Designing a minibinder against an MmcQ/YjbR family protein

The target is an MmcQ/YjbR family DNA-binding protein from Leucobacter triazinivorans: MLVSDTLHSPRCANEPFDRAFRTDTLRRPAVTPHPPLVAAVDENWLQQAADRLPGAVLTRKPEWEALTLTVGGRLFGMYGADNLGRLILTMKGDPLENEALRQEFAEIVPGYYANKQHWNSVLLERATFSAERLGEMLEESYTLVFGRLTKKLQAELRDSR

The starting design is a minibinder of 63 residues: NLKEKLEAFKKEIQTPEGKEAYREYLKNPPGFDAISKYTNDDDLLEPIIDILKALEKELKAEE

The predicted pose of the binder on its target:
Amino acid sequence: MLVSDTLHSPRCANEPFDRAFRTDTLRRPAVTPHPPLVAAVDENWLQQAADRLPGAVLTRKPEWEALTLTVGGRLFGMYGADNLGRLILTMKGDPLENEALRQEFAEIVPGYYANKQHWNSVLLERATFSAERLGEMLEESYTLVFGRLTKKLQAELRDSR
Amino acid sequence: NLKEKLEAFKKEIQTPEGKEAYREYLKNPPGFDAISKYTNDDDLLEPIIDILKALEKELKAEE
Repeated sequence: MLVSDTLHSPRCANEPFDRAFRTDTLRRPAVTPHPPLVAAVDENWLQQAADRLPGAVLTRKPEWEALTLTVGGRLFGMYGADNLGRLILTMKGDPLENEALRQEFAEIVPGYYANKQHWNSVLLERATFSAERLGEMLEESYTLVFGRLTKKLQAELRDSR
Repeated sequence: NLKEKLEAFKKEIQTPEGKEAYREYLKNPPGFDAISKYTNDDDLLEPIIDILKALEKELKAEE
């Protein structure tokens, strides 16, 4: 009777806790490849990115099993698993730049669920570039979507800070 | 005419041919254009994702 959940609790960095936390011989750490962007790009990272972008809102969307980033009610980022369970971040981009990124990075593919010329998806578990570069891509997505809003809404979003 | 476009997309993707094309798209995303012609319009993107996510659950239940 006695043993509490604390002795076998989870773990890992920021949520799933890996934290974590405690007890190496009873719970052997998994031998896995070093994690790429997926260890840095989580809900907190997305919220921090949204906090830096006027009018950007991060929302949990359970019906899509995803987190969404919107500005003026329009999607500029979607974070979640694809049909094969691969974690992706889907973002808008200039079509020529999107194609160039796909030529440079195998982990960048045509956007899931969206127009493949204007949207790319980054396979976060395979990505080899920095979180800062991902943040730049996300900011470009925001800029493209923000620029399609009405001028009145653009002004309102800039002024409401 | 957003509603008409959404109904056309829903009708197209729900046919047996549409479902098979979508299964192939999920395995090999490049080259499948049926979604692209509807998702050029940012106003259609979220409703189309709703339709596709519902279809994915239907297809998984068939497995």

The site combines a target loop running from Gly111 to His118, the nearby side chains of Trp64, Leu75, Met78 and Trp119, and the basic residues Arg74, Lys92 and Arg148. The binder meets it with its second helix, its third helix and the long loop between them. All structures and binding outcomes here come from computational prediction, not from measurement.

Each variant is built on the best design so far and compared with it. Substitutions always refer to binder residues.

The first variant is Ser36Ala/Asp42Tyr/Lys57Gly, and predicted binding is weaker. In the starting design, Ser36 hydrogen-bonds to the target's Asn115 and Lys116, Asp42 forms salt bridges with Lys92 and Arg148, and Lys57 only grazes Glu63. The variant cannot be placed reliably on the target. Losing a hydroxyl and a negative charge could matter, as could putting glycine in a helix, but these effects cannot be separated.

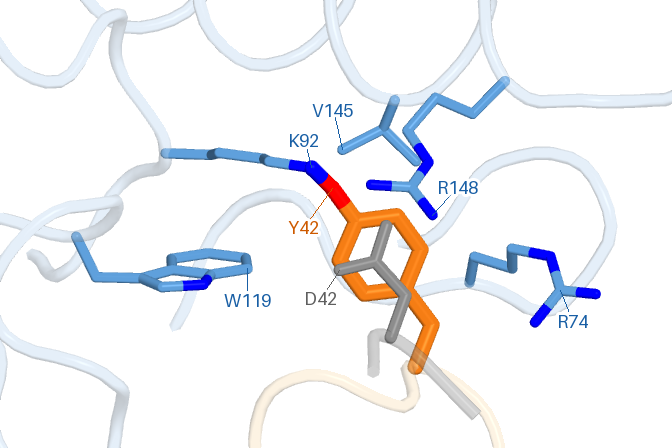
Asp42Tyr near the target's Arg74, Lys92 and Arg148, with the old side chain in gray, the new one in orange and target residues in blue. These views use one predicted model apiece and draw its polar contacts as dashes; the text goes by what most predictions agree on, which may be fewer bonds.

With Leu26Arg/Thr39Trp/Asp42Trp, computed binding goes down. Leu26 originally rests against the target's Asn83, and Thr39 against Ala114 and Asn115. Again no dependable binding geometry emerges, so crowding by the tryptophans and loss of the Asp42 charge are only possible explanations.

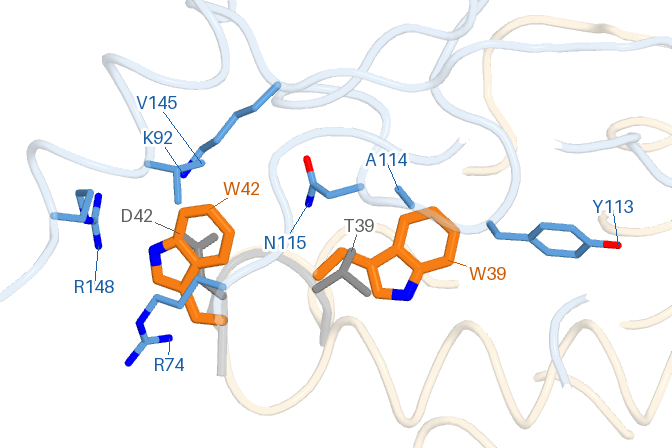
Asp42Trp and Thr39Trp, with the target's Arg74, Lys92, Ala114, Asn115 and Arg148.

Ile48Phe is predicted to be beneficial. Neither side chain at this third-helix position makes a lasting contact with the target, so the effect is presumably indirect, perhaps through the binder's own packing. Elsewhere, the Leu26 backbone gains a hydrogen bond to the target's Asn83 and Pro29 meets Leu84, while Asp33 trades its salt bridge with Lys116 for simple contact. This becomes the best design so far.

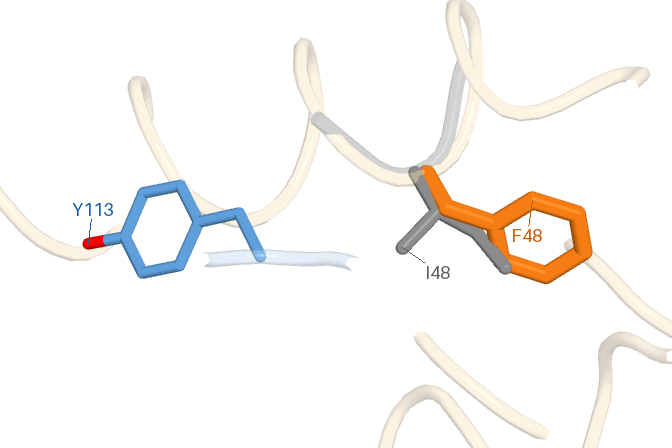
Ile48Phe and the target's Tyr113.

Ser36Ala, now on its own, weakens predicted binding. The loop serine lies against the target's Asn115 and hydrogen-bonds to the backbone of Lys116, whereas alanine merely brushes Asn115. The hydroxyl probably helps fasten the two loops together, and Ser36 stays.

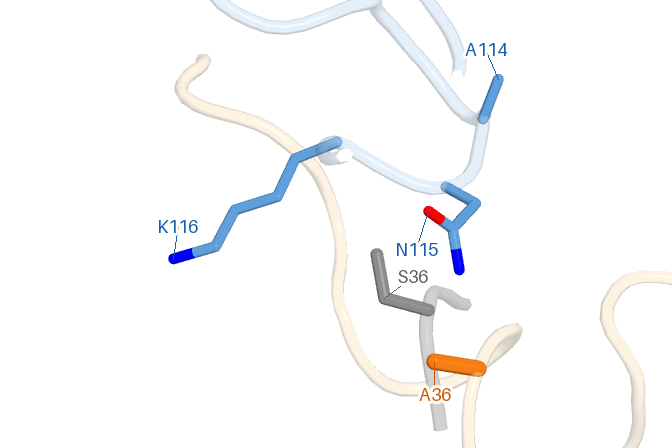
Ser36Ala beside the target's Ala114, Asn115 and Lys116.

For Asp33Leu/Leu45Phe/Glu56Gln, predicted binding is much weaker. Before the change, Asp33 contacts the target's Lys116, Leu45 sits against Ala114 and Trp119, and Glu56 just reaches Tyr113. The variant's placement is too uncertain to read contacts from. A rigid ring may fit poorly at position 45, although any of the substitutions could contribute.

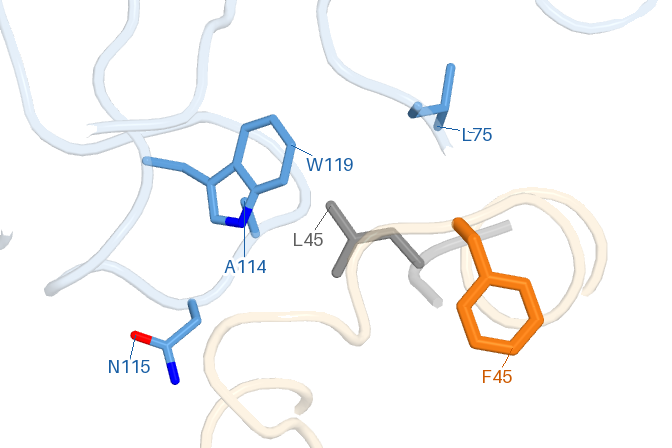
Leu45Phe among the target's Leu75, Ala114, Asn115 and Trp119.

Leu45Gln is predicted to be deleterious. Leucine, early in the third helix, covers the target's Ala114 and Trp119, but glutamine finds no stable partner, and the binder's Ile49 also loses Met78. A polar amide seems a poor match for this nonpolar patch, so leucine is retained.

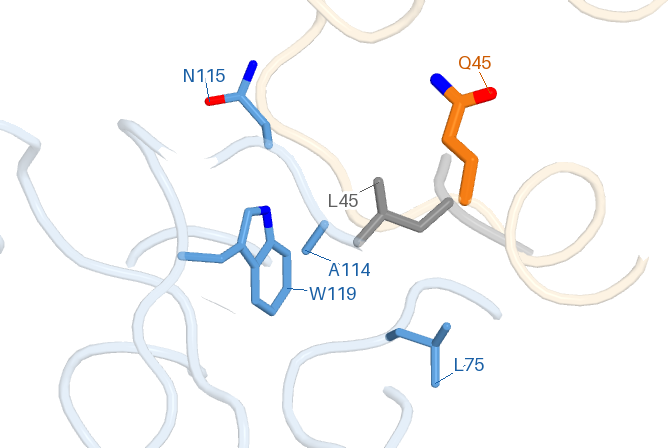
Leu45Gln with the target's Leu75, Ala114 and Trp119.

Glu56Gln alone is predicted to be neutral. Where glutamate hardly reaches the target's Tyr113, glutamine hydrogen-bonds to both Tyr113 and Asn83. However, the binder's Leu26 loses its backbone bond to Asn83 and Asp43 loses a salt bridge with Lys92. Gains and losses may cancel, and the substitution is not adopted.

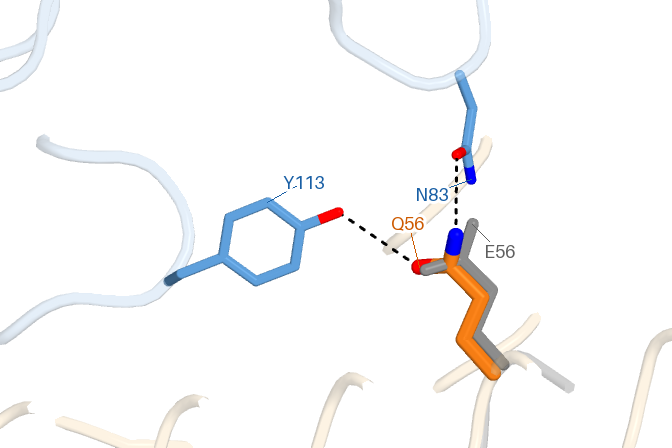
Glu56Gln near the target's Asn83 and Tyr113.

Computed binding goes down with Asp42Gln. In the best design so far, this loop aspartate forms a salt bridge with the target's Arg74. Glutamine lies along Arg74 and hydrogen-bonds to Lys92 and the Leu75 backbone, yet these new contacts do not compensate. The likely lesson is that such a basic region prefers a negative charge to a neutral amide.

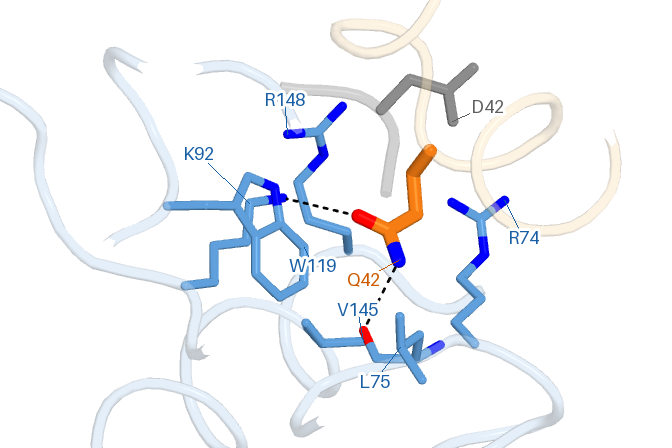
Asp42Gln among the target's Arg74, Leu75, Lys92 and Arg148.

The variant Asp33Leu/Ile35Lys/Leu45Ile is predicted to be strongly deleterious. Leu33 touches the target's Tyr113 as well as Lys116, and Ile45 keeps Ala114 and Trp119. Lys35, however, gives up the contacts that isoleucine makes with Tyr113 and Ala114, and the whole binder shifts. Replacing a nonpolar contact with a charge is a plausible cause, but it is not tested alone.

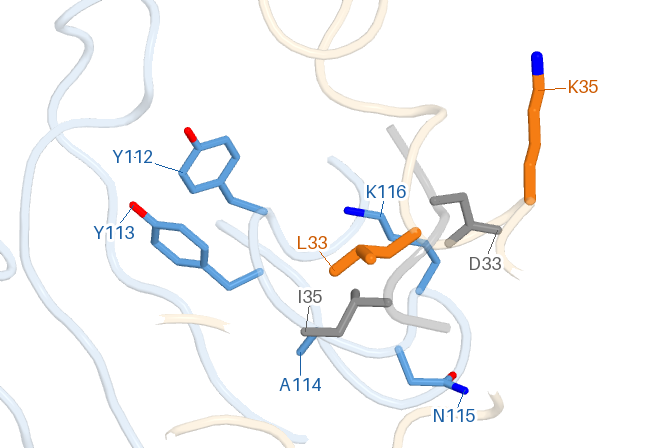
Asp33Leu and Ile35Lys along the target loop from Tyr112 to Lys116.

Predicted binding is stronger with Leu45Met. Methionine touches the same target residues as leucine, Ala114 and Trp119, so the partners alone do not explain the gain. Its flexible, unbranched chain may fit the patch better while keeping the nonpolar character that glutamine lacks. Met45 joins Phe48 in the best design so far.

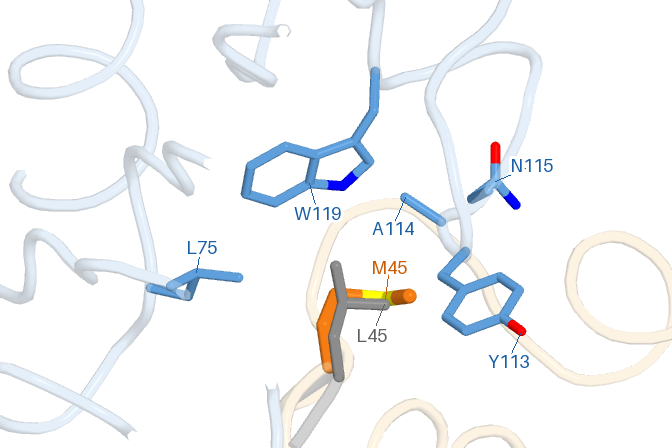
Leu45Met with the target's Leu75, Ala114 and Trp119.

Next is Tyr22Phe/Pro30Asp/Asp43Glu, for which computed binding goes up. Phe22, in the second helix, stays against the target's Tyr113 without tyrosine's hydrogen bond. In the loop, Pro30 has no persistent partner, whereas Asp30 forms a salt bridge with Arg86 and touches Val109 and Pro110. Glu43 lies more fully against Arg74 than aspartate does. The new charge pair is an appealing explanation, but credit belongs to the group, and all three are carried forward.

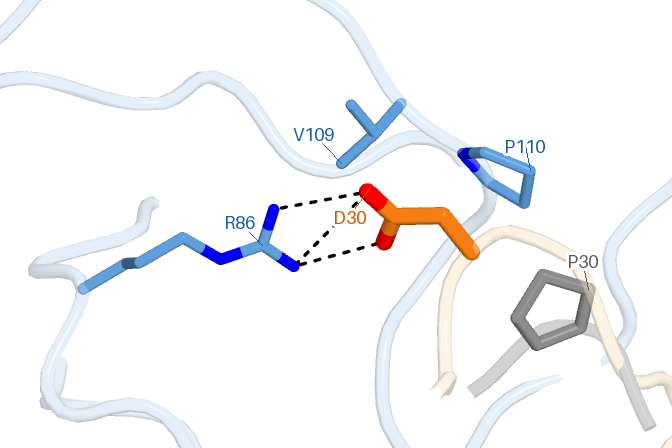
Pro30Asp with the target's Arg86, Val109 and Pro110, the old binder overlaid on the new pose.

Glu56Gln returns on this updated background and leaves computed binding essentially unchanged. Glutamate now hydrogen-bonds to the target's Tyr113. Glutamine keeps that bond and adds one to Asn83, while the binder's Lys60 loses its own bond to Asn83. Charge appears to matter little at position 56, and glutamate remains.

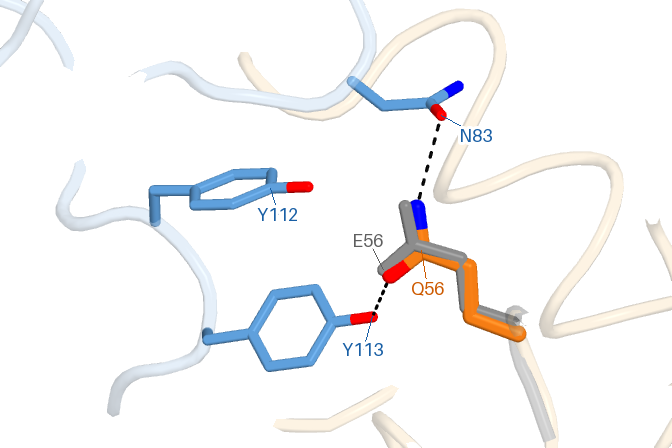
Glu56Gln beside the target's Asn83, Tyr112 and Tyr113.

Ala34Pro/Thr39Met/Asn40Thr strengthens predicted binding. Thr39 contacts the target's Ala114 and hydrogen-bonds to the Asn115 backbone. Met39 extends to Tyr113 as well as Ala114, and bonds to Asn115 through its own backbone. Position 34 stays clear of the target, and position 40 only skims it. Methionine may add nonpolar coverage and proline may stiffen the loop, though neither is isolated. All three enter the best design so far.

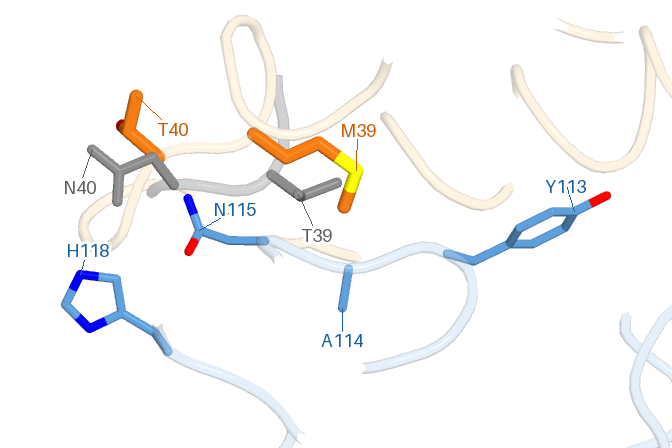
Thr39Met and Asn40Thr near the target's Tyr113, Ala114, Asn115 and His118.

Under Leu26Met/Asp33Gln/Asp42Asn, computed binding goes down. Met26 still touches the target's Asn83 but loses the backbone bond to it and the contact with Tyr113. Gln33 adds a hydrogen bond to the Ala114 backbone. Asn42 stays beside Arg148 without aspartate's salt bridge. The result agrees with a preference for negative charge at position 42, although the other substitutions may share responsibility.

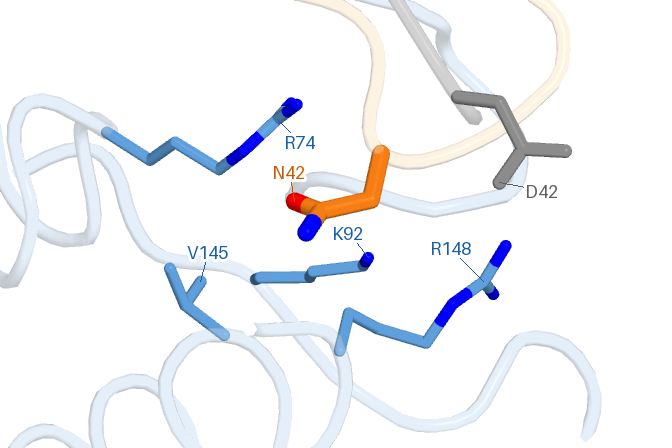
Asp42Asn with the target's Arg74, Lys92 and Arg148.

Asp33Leu/Asp42His/Lys60Gly gives weaker predicted binding. Leu33 contacts the target's Tyr113 instead of Lys116, His42 reduces the Arg148 salt bridge to a hydrogen bond, and Gly60 cannot make lysine's bond to Asn83. The binder's Ile35 and Met39 also lose Tyr113. With so much changing, no single cause can be assigned.

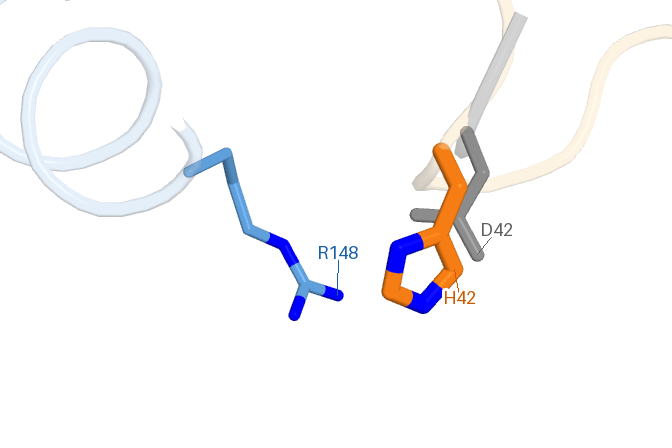
Asp42His and the target's Arg148.

Asp30Ser is predicted to be deleterious. Aspartate pairs with the target's Arg86 and touches Val109, while Ser30 offers only a backbone hydrogen bond to Lys116. The binder's Tyr25 also loses its hold on Lys116. This single substitution supports the idea that the charge pair with Arg86 is useful, and Asp30 is kept.

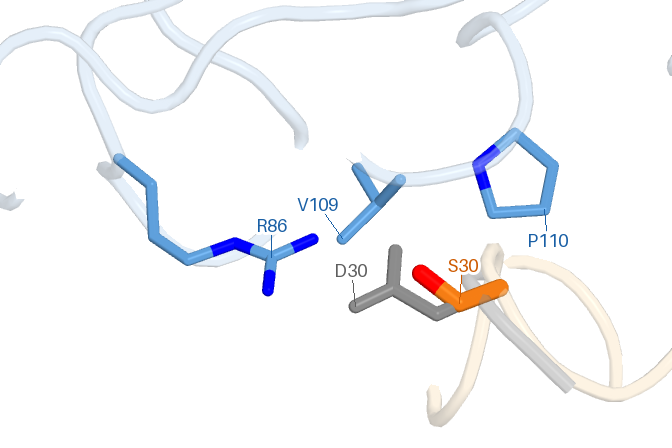
Asp30Ser near the target's Arg86, Val109 and Pro110.

When Asp33Leu is made alone, predicted binding is weaker. Aspartate lies against the target's Lys116, whereas leucine turns to Tyr113, and the binder's Tyr25 loses contact with Tyr112 and Lys116. A nonpolar side chain here seems to disturb the neighboring contacts, which may also contribute to the earlier results with Leu33.

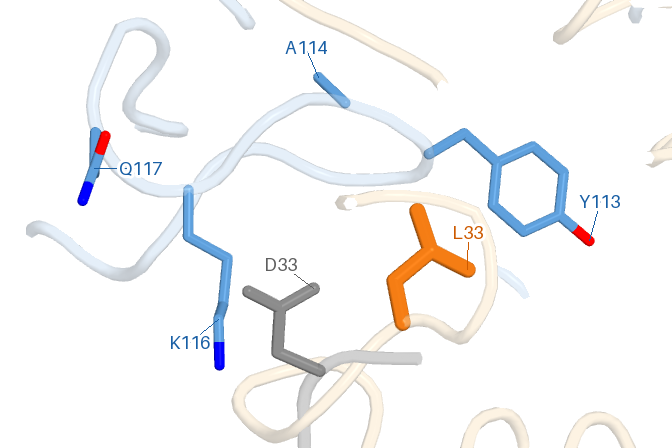
Asp33Leu with the target's Tyr113, Ala114, Lys116 and Gln117.

The best design overall carries Tyr22Phe/Pro30Asp/Ala34Pro/Thr39Met/Asn40Thr/Asp43Glu/Leu45Met/Ile48Phe. Its predicted binding is much stronger than that of the starting design, and its interface is modelled with confidence. Its sequence is: NLKEKLEAFKKEIQTPEGKEAFREYLKNPDGFDPISKYMTDDELMEPFIDILKALEKELKAEE

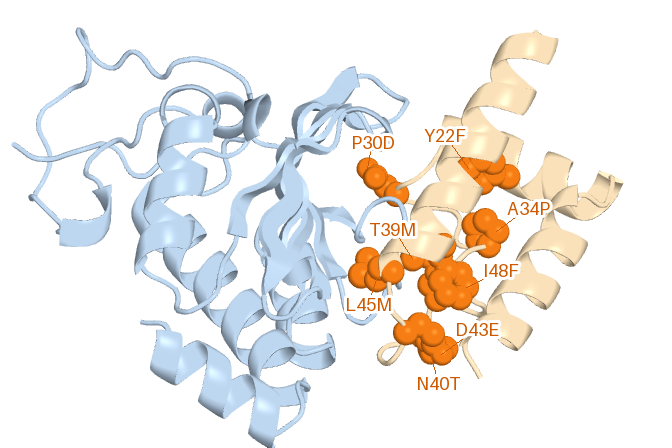
The final complex, with the target in pale blue, the binder in pale orange and the side chains that differ from the start as orange spheres.

The predictions favor a binder that surrounds the target's Tyr113 and Ala114 with largely nonpolar side chains, here Phe22, Tyr25, Leu26, Ile35, Met39 and Leu52. Ile49 covers the target's Trp64 and Met78, although it is never varied. At position 45, facing Ala114 and Trp119, methionine is preferred to leucine, and leucine to glutamine. Phenylalanine at position 48 appears to help without a direct contact.

Around this center, the predictions favor aspartate at position 30 for the target's Arg86, at 33 beside Lys116, and at 42 near Arg74, Lys92 and Arg148. A serine at 36 suits the Lys116 backbone, while position 56 accepts glutamate or glutamine. They argue against giving up those aspartates, removing the Ser36 hydroxyl or making position 45 polar, even when the change brings new hydrogen bonds.